# Side-chain swaps in a nanobody against a STAS domain-containing protein

The target, a STAS domain-containing protein from Enterobacterales: MSDQLRWELKAEQLCLIGELERETLLPLWQQRELVMERVESIDVSALERVDSGGLALLVHLRQIAIRHGRKPRFTGINDKLNSLIALYNLQKIISSSD

The starting nanobody, numbered sequentially along its chain: QVQLQESGGGLVQPGGSLRLSCAASGTSVDFPWMGWYRQAPGKERELVASILSDGTTNYAESVEGRFTISRDNVKNTLYLQMNSLKPEDTAMYYCRDIVTGSWGQGTQVTVSS

This is the structural model for those sequences.
């Protein structure tokens, strides 16, 4: 079976797990407003793969949190994801809180 | 399947302006991420500007303040307004649906005195 995107809400942290790609992201996209209602941080340490569609989703999730008056943090950004962020000039938008 | 067609390139003097258009047919996904890339002779293709469906934009440092990306969702058309053009902006410009990876055919922009 194909790999999937899963997520867990732990109070104010959204943990993303598995593959965040154009083929896997639609269930989260469809629920994005509900999922992001109280989220202050997004943990991406359990993501195995991310493509450009996945990056676009992360930007949208950040914008939702900002609309709710928050300064969302991304945690667990590894070197591979950092390189992808830099490739698309998103460092000012998606950066590690540490 | 997304198909992309660029237009609006041409020859312009330094300091001049051009507006590129990219007509898109076939929406890729519910939240498209569109961009303009350019490729100068002997160089790799580079991202110039991108825009997400919510209007969020991003620019390469070399063009910030001079170029403006925009989108008309009714016409399904992507634009790049290029002002204060420099010889270094000479390149083939490509429209891209970043989510699907689809490319347009390109339009040539030449800035020379």
């Amino acid at each position: 079976m194909s790999d999937q995107l899963r997520w867990e809400l732990k109070a104010e942290q959204l943990c993303l797990i598995g593959e965040l790609e154009r083929e896997t992201l639609l269930p989260l996209w469809q629920q994005r407003e509900l999922v992001m209602e109280r989220v202050e941080s997004i943990d991406v340490s359990a993501l195995e793969r991310v493509d450009s569609g996945g990056l676009a989703l992360l930007v949208h999730l950040r914008q939702i949190a900002i609309r709710h008056g928050r300064k969302p943090r991304f945690t667990g950004i590894n070197d591979k994801l950092n390189s992808l962020i830099a490739l698309y000039n998103l460092q000012k938008i998606i950066s590690s809180s540490d | 399947q997304v198909q992309l067609q660029e237009s609006g390139g041409g020859l312009v003097q330094p300091g001049g302006s051009l507006r590129l258009s990219c007509a898109a047919s076939g929406t890729s996904v519910d939240f498209p991420w569109m961009g303009w890339y350019r490729q100068a002779p002997g160089k790799e293709r580079e991202l110039v500007a991108s825009i997400l469906s919510d209007g969020t934009t991003n620019y390469a440092e070399s063009v910030e303040g001079r170029f403006t990306i925009s989108r008309d969702n009714v016409k399904n058309t992507l634009y790049l307004q290029m002002n204060s053009l420099k010889p270094e902006d000479t390149a083939m410009y490509y429209c891209r649906d970043i989510v699907t990876g689809s490319w347009g055919q390109g339009t040539q922009v030449t800035v020379s005195s």

All structures and binding effects here are computed, so they are plausible estimates rather than measurements.

## Mutant 1: L52Y

Here is what L52Y did to this binder: it lowered predicted affinity. Neither leucine nor tyrosine at this CDR2 position gave a reliable binding pose, so contacts could not explain the drop. The starting design remained the reference, the best design so far.

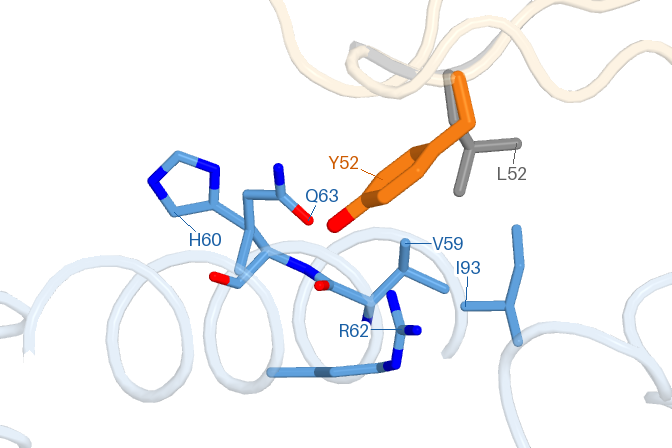
L52Y near target Val59, His60 and Gln63, with the old binder overlaid on the new pose (old side chain gray, new orange, target blue). Throughout, dashed lines are the polar contacts of just the one model drawn; the description keeps to bonds found in a majority of the models.

## Mutant 2: F31M and I98P

The F31M and I98P changes together seemed to hurt predicted binding. CDR1 lost an aromatic ring and CDR3 gained a backbone-constraining proline, but the pose stayed uncertain and neither swap could be singled out.

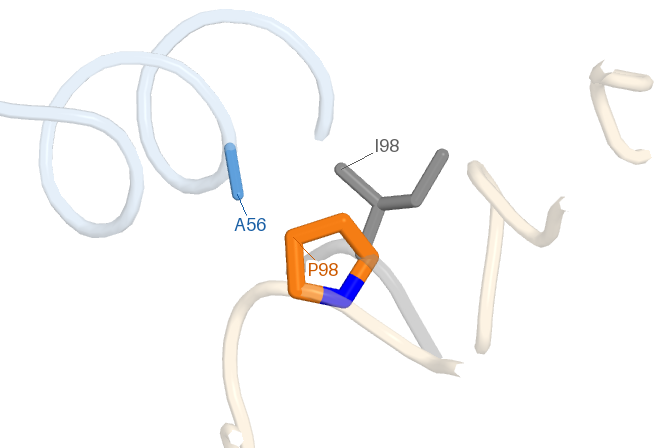
I98P near target Ala56, with the old binder overlaid on the new pose.

## Mutant 3: S53G

The S53G variant's predicted grip was about the same as before. Removing this small CDR2 side chain left the pose unsettled, and the reference kept its serine.

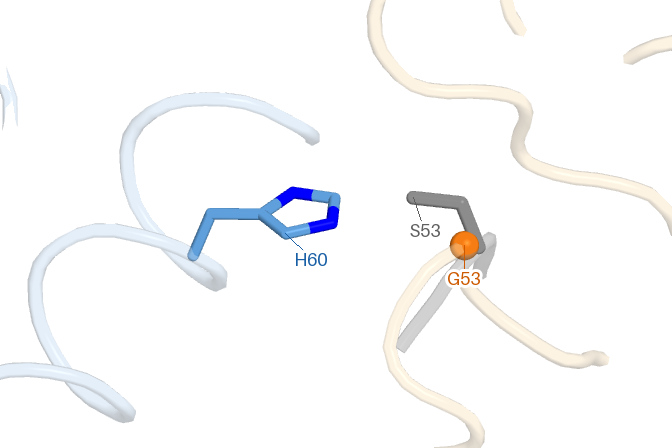
S53G beside target His60.

## Mutant 4: F31M

Introduced alone, F31M impaired predicted binding. Trading the rigid CDR1 ring for a flexible chain was thus unfavorable even without I98P, though no dependable pose showed why.

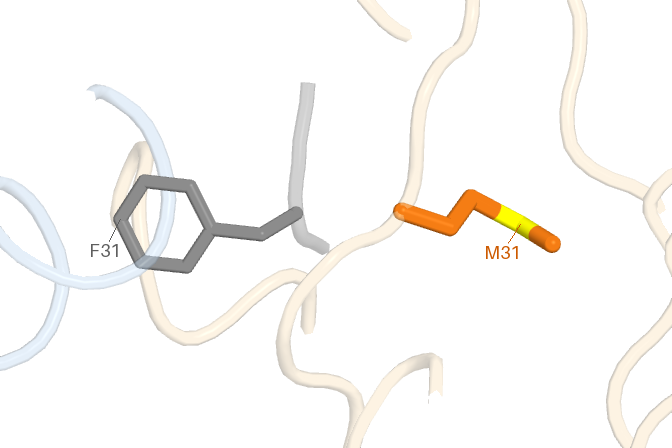
F31M, with the old binder overlaid on the new pose and no target residue close enough to draw.

## Mutant 5: F31L and W33F

Making F31L and W33F together lowered predicted affinity. Both swaps shrank hydrophobic side chains in CDR1, but the pose was still unresolved and their effects could not be separated.

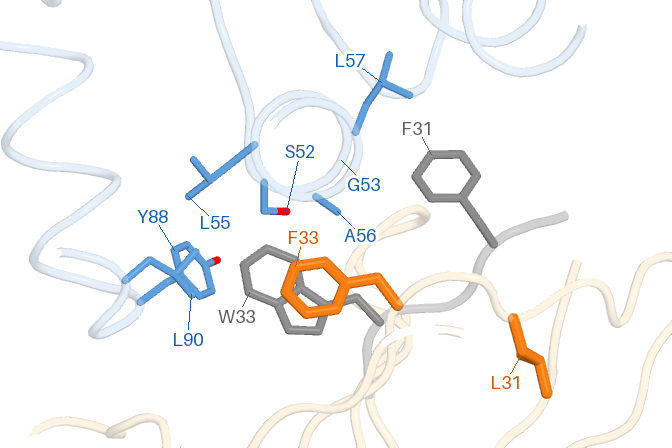
F31L and W33F amid target residues including Leu55, Ala56, Leu57 and Tyr88.

## Mutant 6: W33M

The W33M change seemed to hurt modelled binding. Methionine kept this CDR1 position hydrophobic while giving up tryptophan's broad, flat face. No trustworthy contacts were available to say whether that mattered.

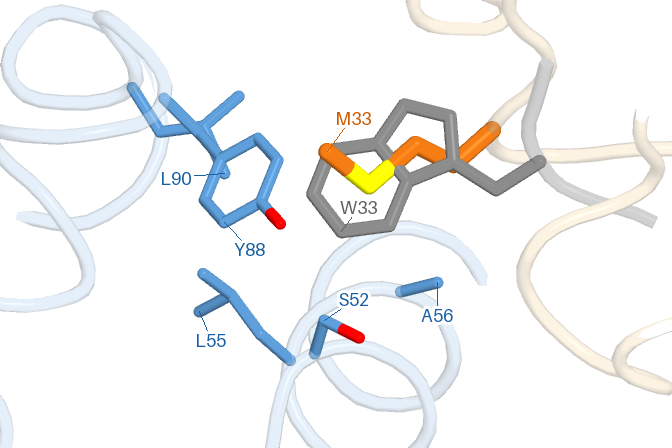
W33M near target Ser52, Leu55, Ala56, Tyr88 and Leu90.

## Mutant 7: W33Y

The W33Y variant's predicted grip was looser than the reference's. Keeping an aromatic ring was apparently not enough to replace the binder's Trp33, although the pose again remained doubtful.

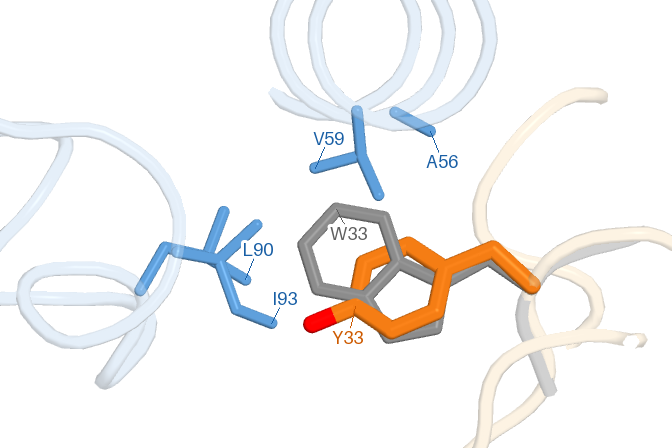
W33Y near target Ala56, Val59, Leu90 and Ile93, with the old binder overlaid on the new pose.

## Mutant 8: L52V

When introduced into CDR2, L52V impaired predicted binding. The shorter, branched valine left the nanobody without a convincing placement, so the reference kept its leucine.

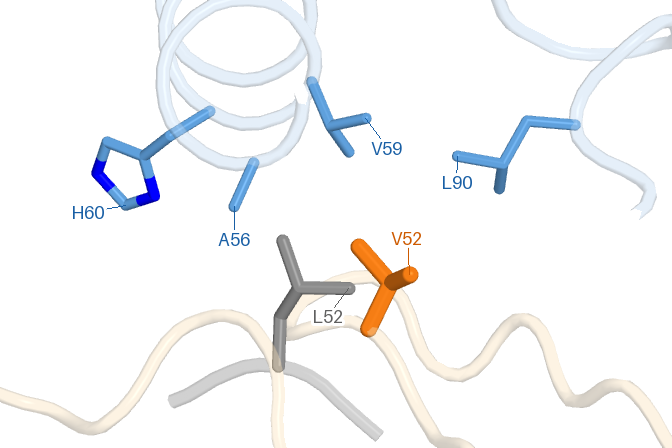
L52V near target Ala56, Val59, His60 and Leu90.

## Mutant 9: F31Y

Here is what F31Y did: it reduced computed affinity. The swap added only a hydroxyl to the CDR1 ring, and with the pose uncertain before and after, its cost went unexplained.

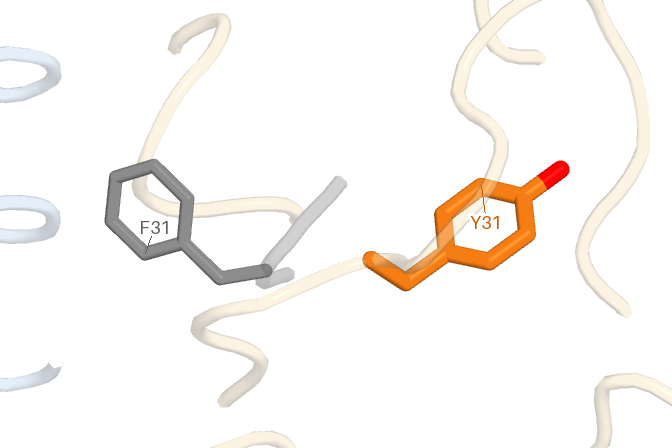
F31Y, with the old binder overlaid on the new pose and no target residue close enough to draw.

## Mutant 10: L52F

The L52F change seemed to help predicted binding greatly. Where leucine had given no reliable pose, the binder's Phe52 settled against the target's helical Ala56 and Val59 and against Leu90 in a loop.

These nonpolar residues suit a hydrophobic ring. Leucine and valine probably filled the space too poorly, while tyrosine's hydroxyl may have been too long or too polar for it. This mutant became the reference.

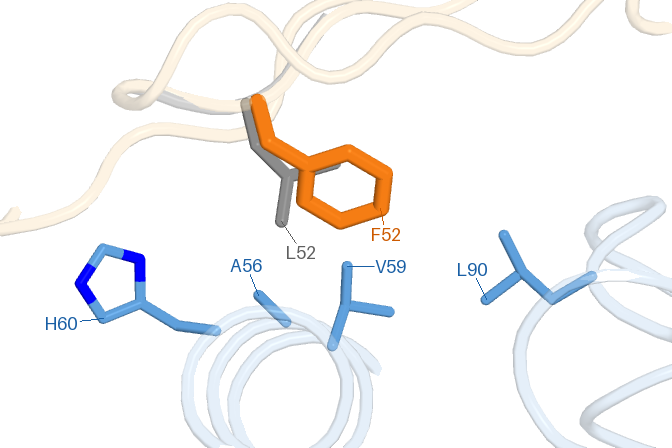
L52F beside target Ala56, Val59, His60 and Leu90.

## Mutant 11: I98Q

The I98Q variant's predicted grip was looser than before. Like isoleucine, glutamine at this CDR3 position made a backbone hydrogen bond to target Ser52 and lay against target Tyr88. The binder's Arg96 even gained a hydrogen bond to Tyr88.

The contacts therefore did not explain the loss, though a nonpolar side chain may simply suit the tyrosine ring better. Ile98 stayed.

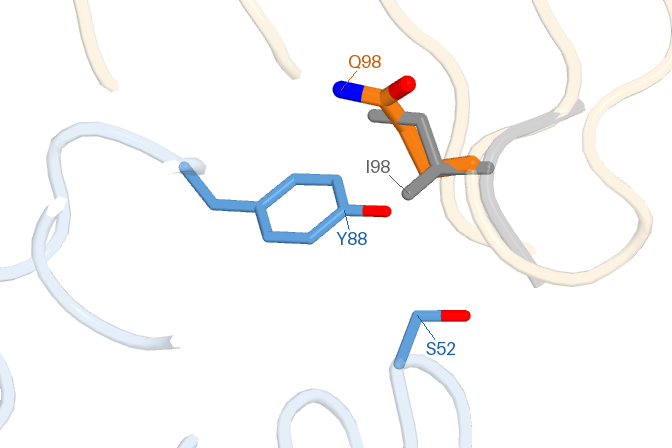
I98Q beside target Ser52 and Tyr88.

## Mutant 12: T100R

When introduced into CDR3, T100R impaired predicted binding. Threonine had grazed target Arg22, whereas arginine found no lasting partner. The binder's Phe31 also lost its packing against target Leu25 and Trp29.

Repulsion between the two positive side chains may have shifted the nanobody and disturbed CDR1. The swap was discarded.

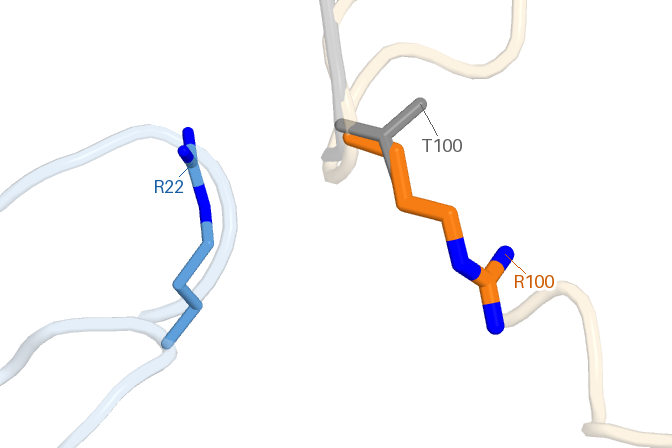
T100R near target Arg22.

## Mutant 13: S28D and F52L

Here is what S28D and F52L did together: they sharply lowered predicted affinity. The binder's Ser28, in CDR1, had made no stable contact, but its Phe52 had covered target Ala56, Val59 and Leu90. With both replaced, the pose became unreliable.

Losing the ring was the likelier cause, since mutant 10 had isolated its value, although a contribution from Asp28 could not be excluded. Neither swap was kept.

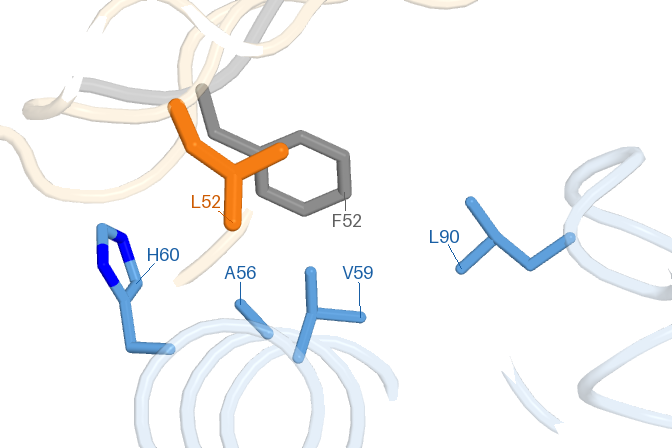
F52L near target Ala56, Val59, His60 and Leu90.

## Mutant 14: W33F

The W33F change seemed to hurt predicted binding badly. In the reference, the binder's Trp33 spanned target Ser52, Leu55, Ala56, Tyr88 and Leu90. With phenylalanine, no well-defined pose remained.

Methionine and tyrosine had also fared worse here in the starting design, suggesting that this broad, largely hydrophobic patch needed the full double ring. Trp33 was retained.

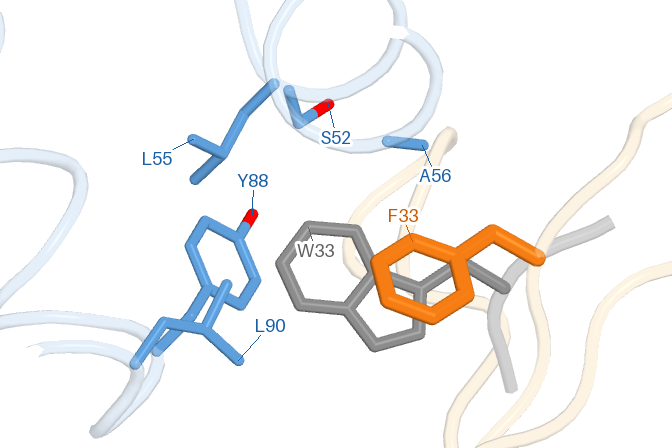
W33F near target Ser52, Leu55, Ala56, Tyr88 and Leu90.

## Mutant 15: P32Y

The P32Y variant's predicted grip was much tighter than before. Proline at this CDR1 position had no persistent target contact, and tyrosine only brushed target His60. Elsewhere, the binder's Phe52 gained packing against that histidine.

Such modest changes did not account for so large a gain. Replacing proline may have let the loop seat the neighboring Phe31 and Trp33 better. This mutant became the reference.

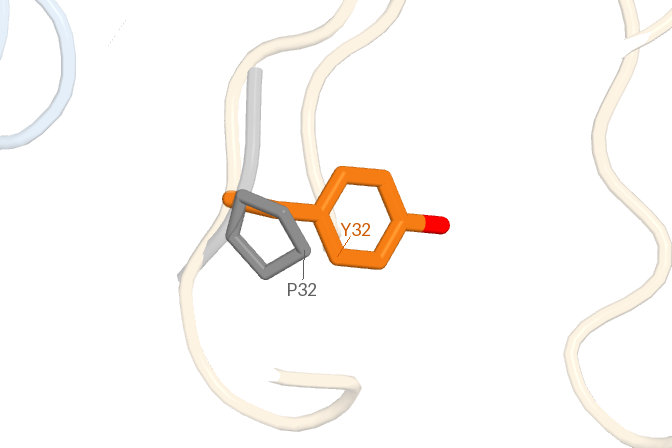
P32Y, with no target residue close enough to draw.

## Mutant 16: T56L and T100Y

When introduced together, T56L and T100Y improved predicted binding. In CDR2, Thr56 had only skimmed target Val59, Gln63 and Ile93, whereas Leu56 rested against Gln63 and Ile93. In CDR3, Thr100 had no steady partner in this reference, while Tyr100 lay against target Arg22.

Leucine offers more nonpolar reach, and an aromatic face can pair favorably with arginine, so either swap could have contributed. The binder's Asp30 also gained packing with target Trp29, and its Ser53 a backbone hydrogen bond to target His60, while its Val99 lost packing with Arg22. Both swaps entered the reference.

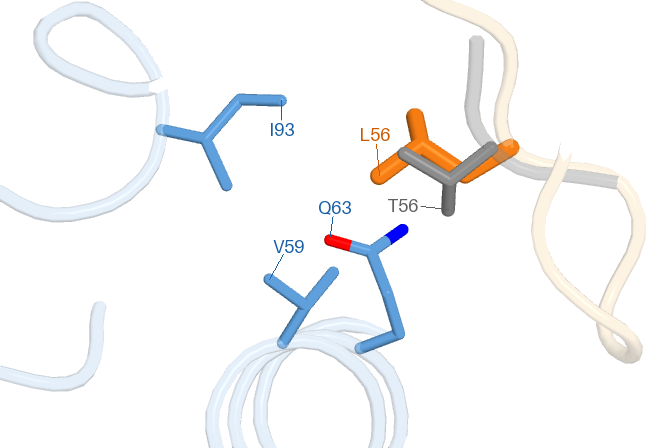
T56L beside target Val59, Gln63 and Ile93.

## Mutant 17: F31Y

Here is what F31Y did in this background: it lowered predicted affinity. The binder's Phe31 had nestled among target Leu25, Trp29, Ala56, Leu57 and His60, but tyrosine held no steady contact. Hydrogen bonds from binder Asp30 to target Trp29 and from the binder's Ser53 backbone to target His60 also disappeared.

This mostly nonpolar pocket probably fitted a plain ring closely, leaving no place for a hydroxyl. That would also agree with methionine, which lacks the ring, faring worse earlier. The reference kept Phe31.

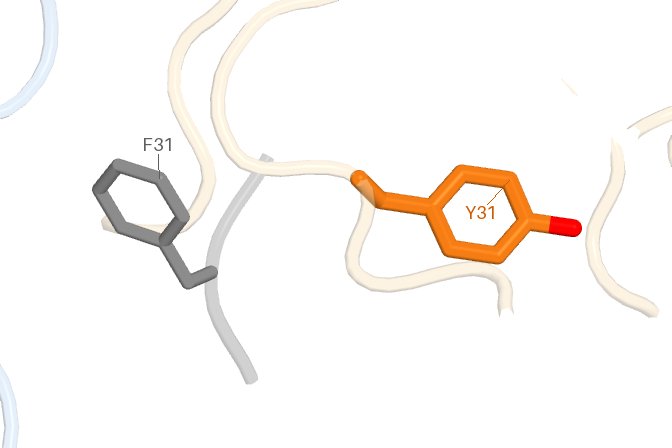
F31Y, with the old binder overlaid on the new pose and no target residue close enough to draw.

## The final design

The best design overall was mutant 16, carrying P32Y, L52F, T56L and T100Y. It had a confidently modelled interface and was predicted to bind far better than the start.

Its sequence: QVQLQESGGGLVQPGGSLRLSCAASGTSVDFYWMGWYRQAPGKERELVASIFSDGLTNYAESVEGRFTISRDNVKNTLYLQMNSLKPEDTAMYYCRDIVYGSWGQGTQVTVSS

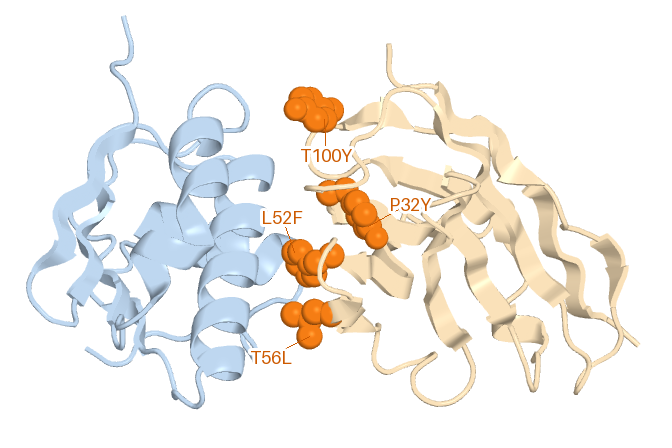
The final complex, with the target pale blue, the binder pale orange and side chains that differ from the start as orange spheres.

## What this target wants from a binder

The predictions favored an aromatic core over the target's largely hydrophobic helical surface around Ala56. Binder position 31 preferred phenylalanine in the pocket by target Leu25, Trp29 and Leu57. Position 33 preferred tryptophan across target Leu55, Tyr88 and Leu90, and position 52 phenylalanine against target Val59, His60 and Leu90. Tyrosine was favored over proline at 32, perhaps indirectly.

Around that core, the predictions favored nonpolar Ile98 against target Tyr88 and, as a pair, Leu56 by target Gln63 and Ile93 with Tyr100 by target Arg22. Hydrogen bonds completed the modelled interface: binder Asp30 to target Trp29, Ser53 to target His60, Asn58 to the target's Asn89 backbone, and the CDR3 backbone to target Ser52 and Arg22.

The predictions argued against smaller side chains or tyrosine at binder positions 31, 33 and 52, against glutamine at 98, and against arginine at 100, where it would face the target's own positive charge.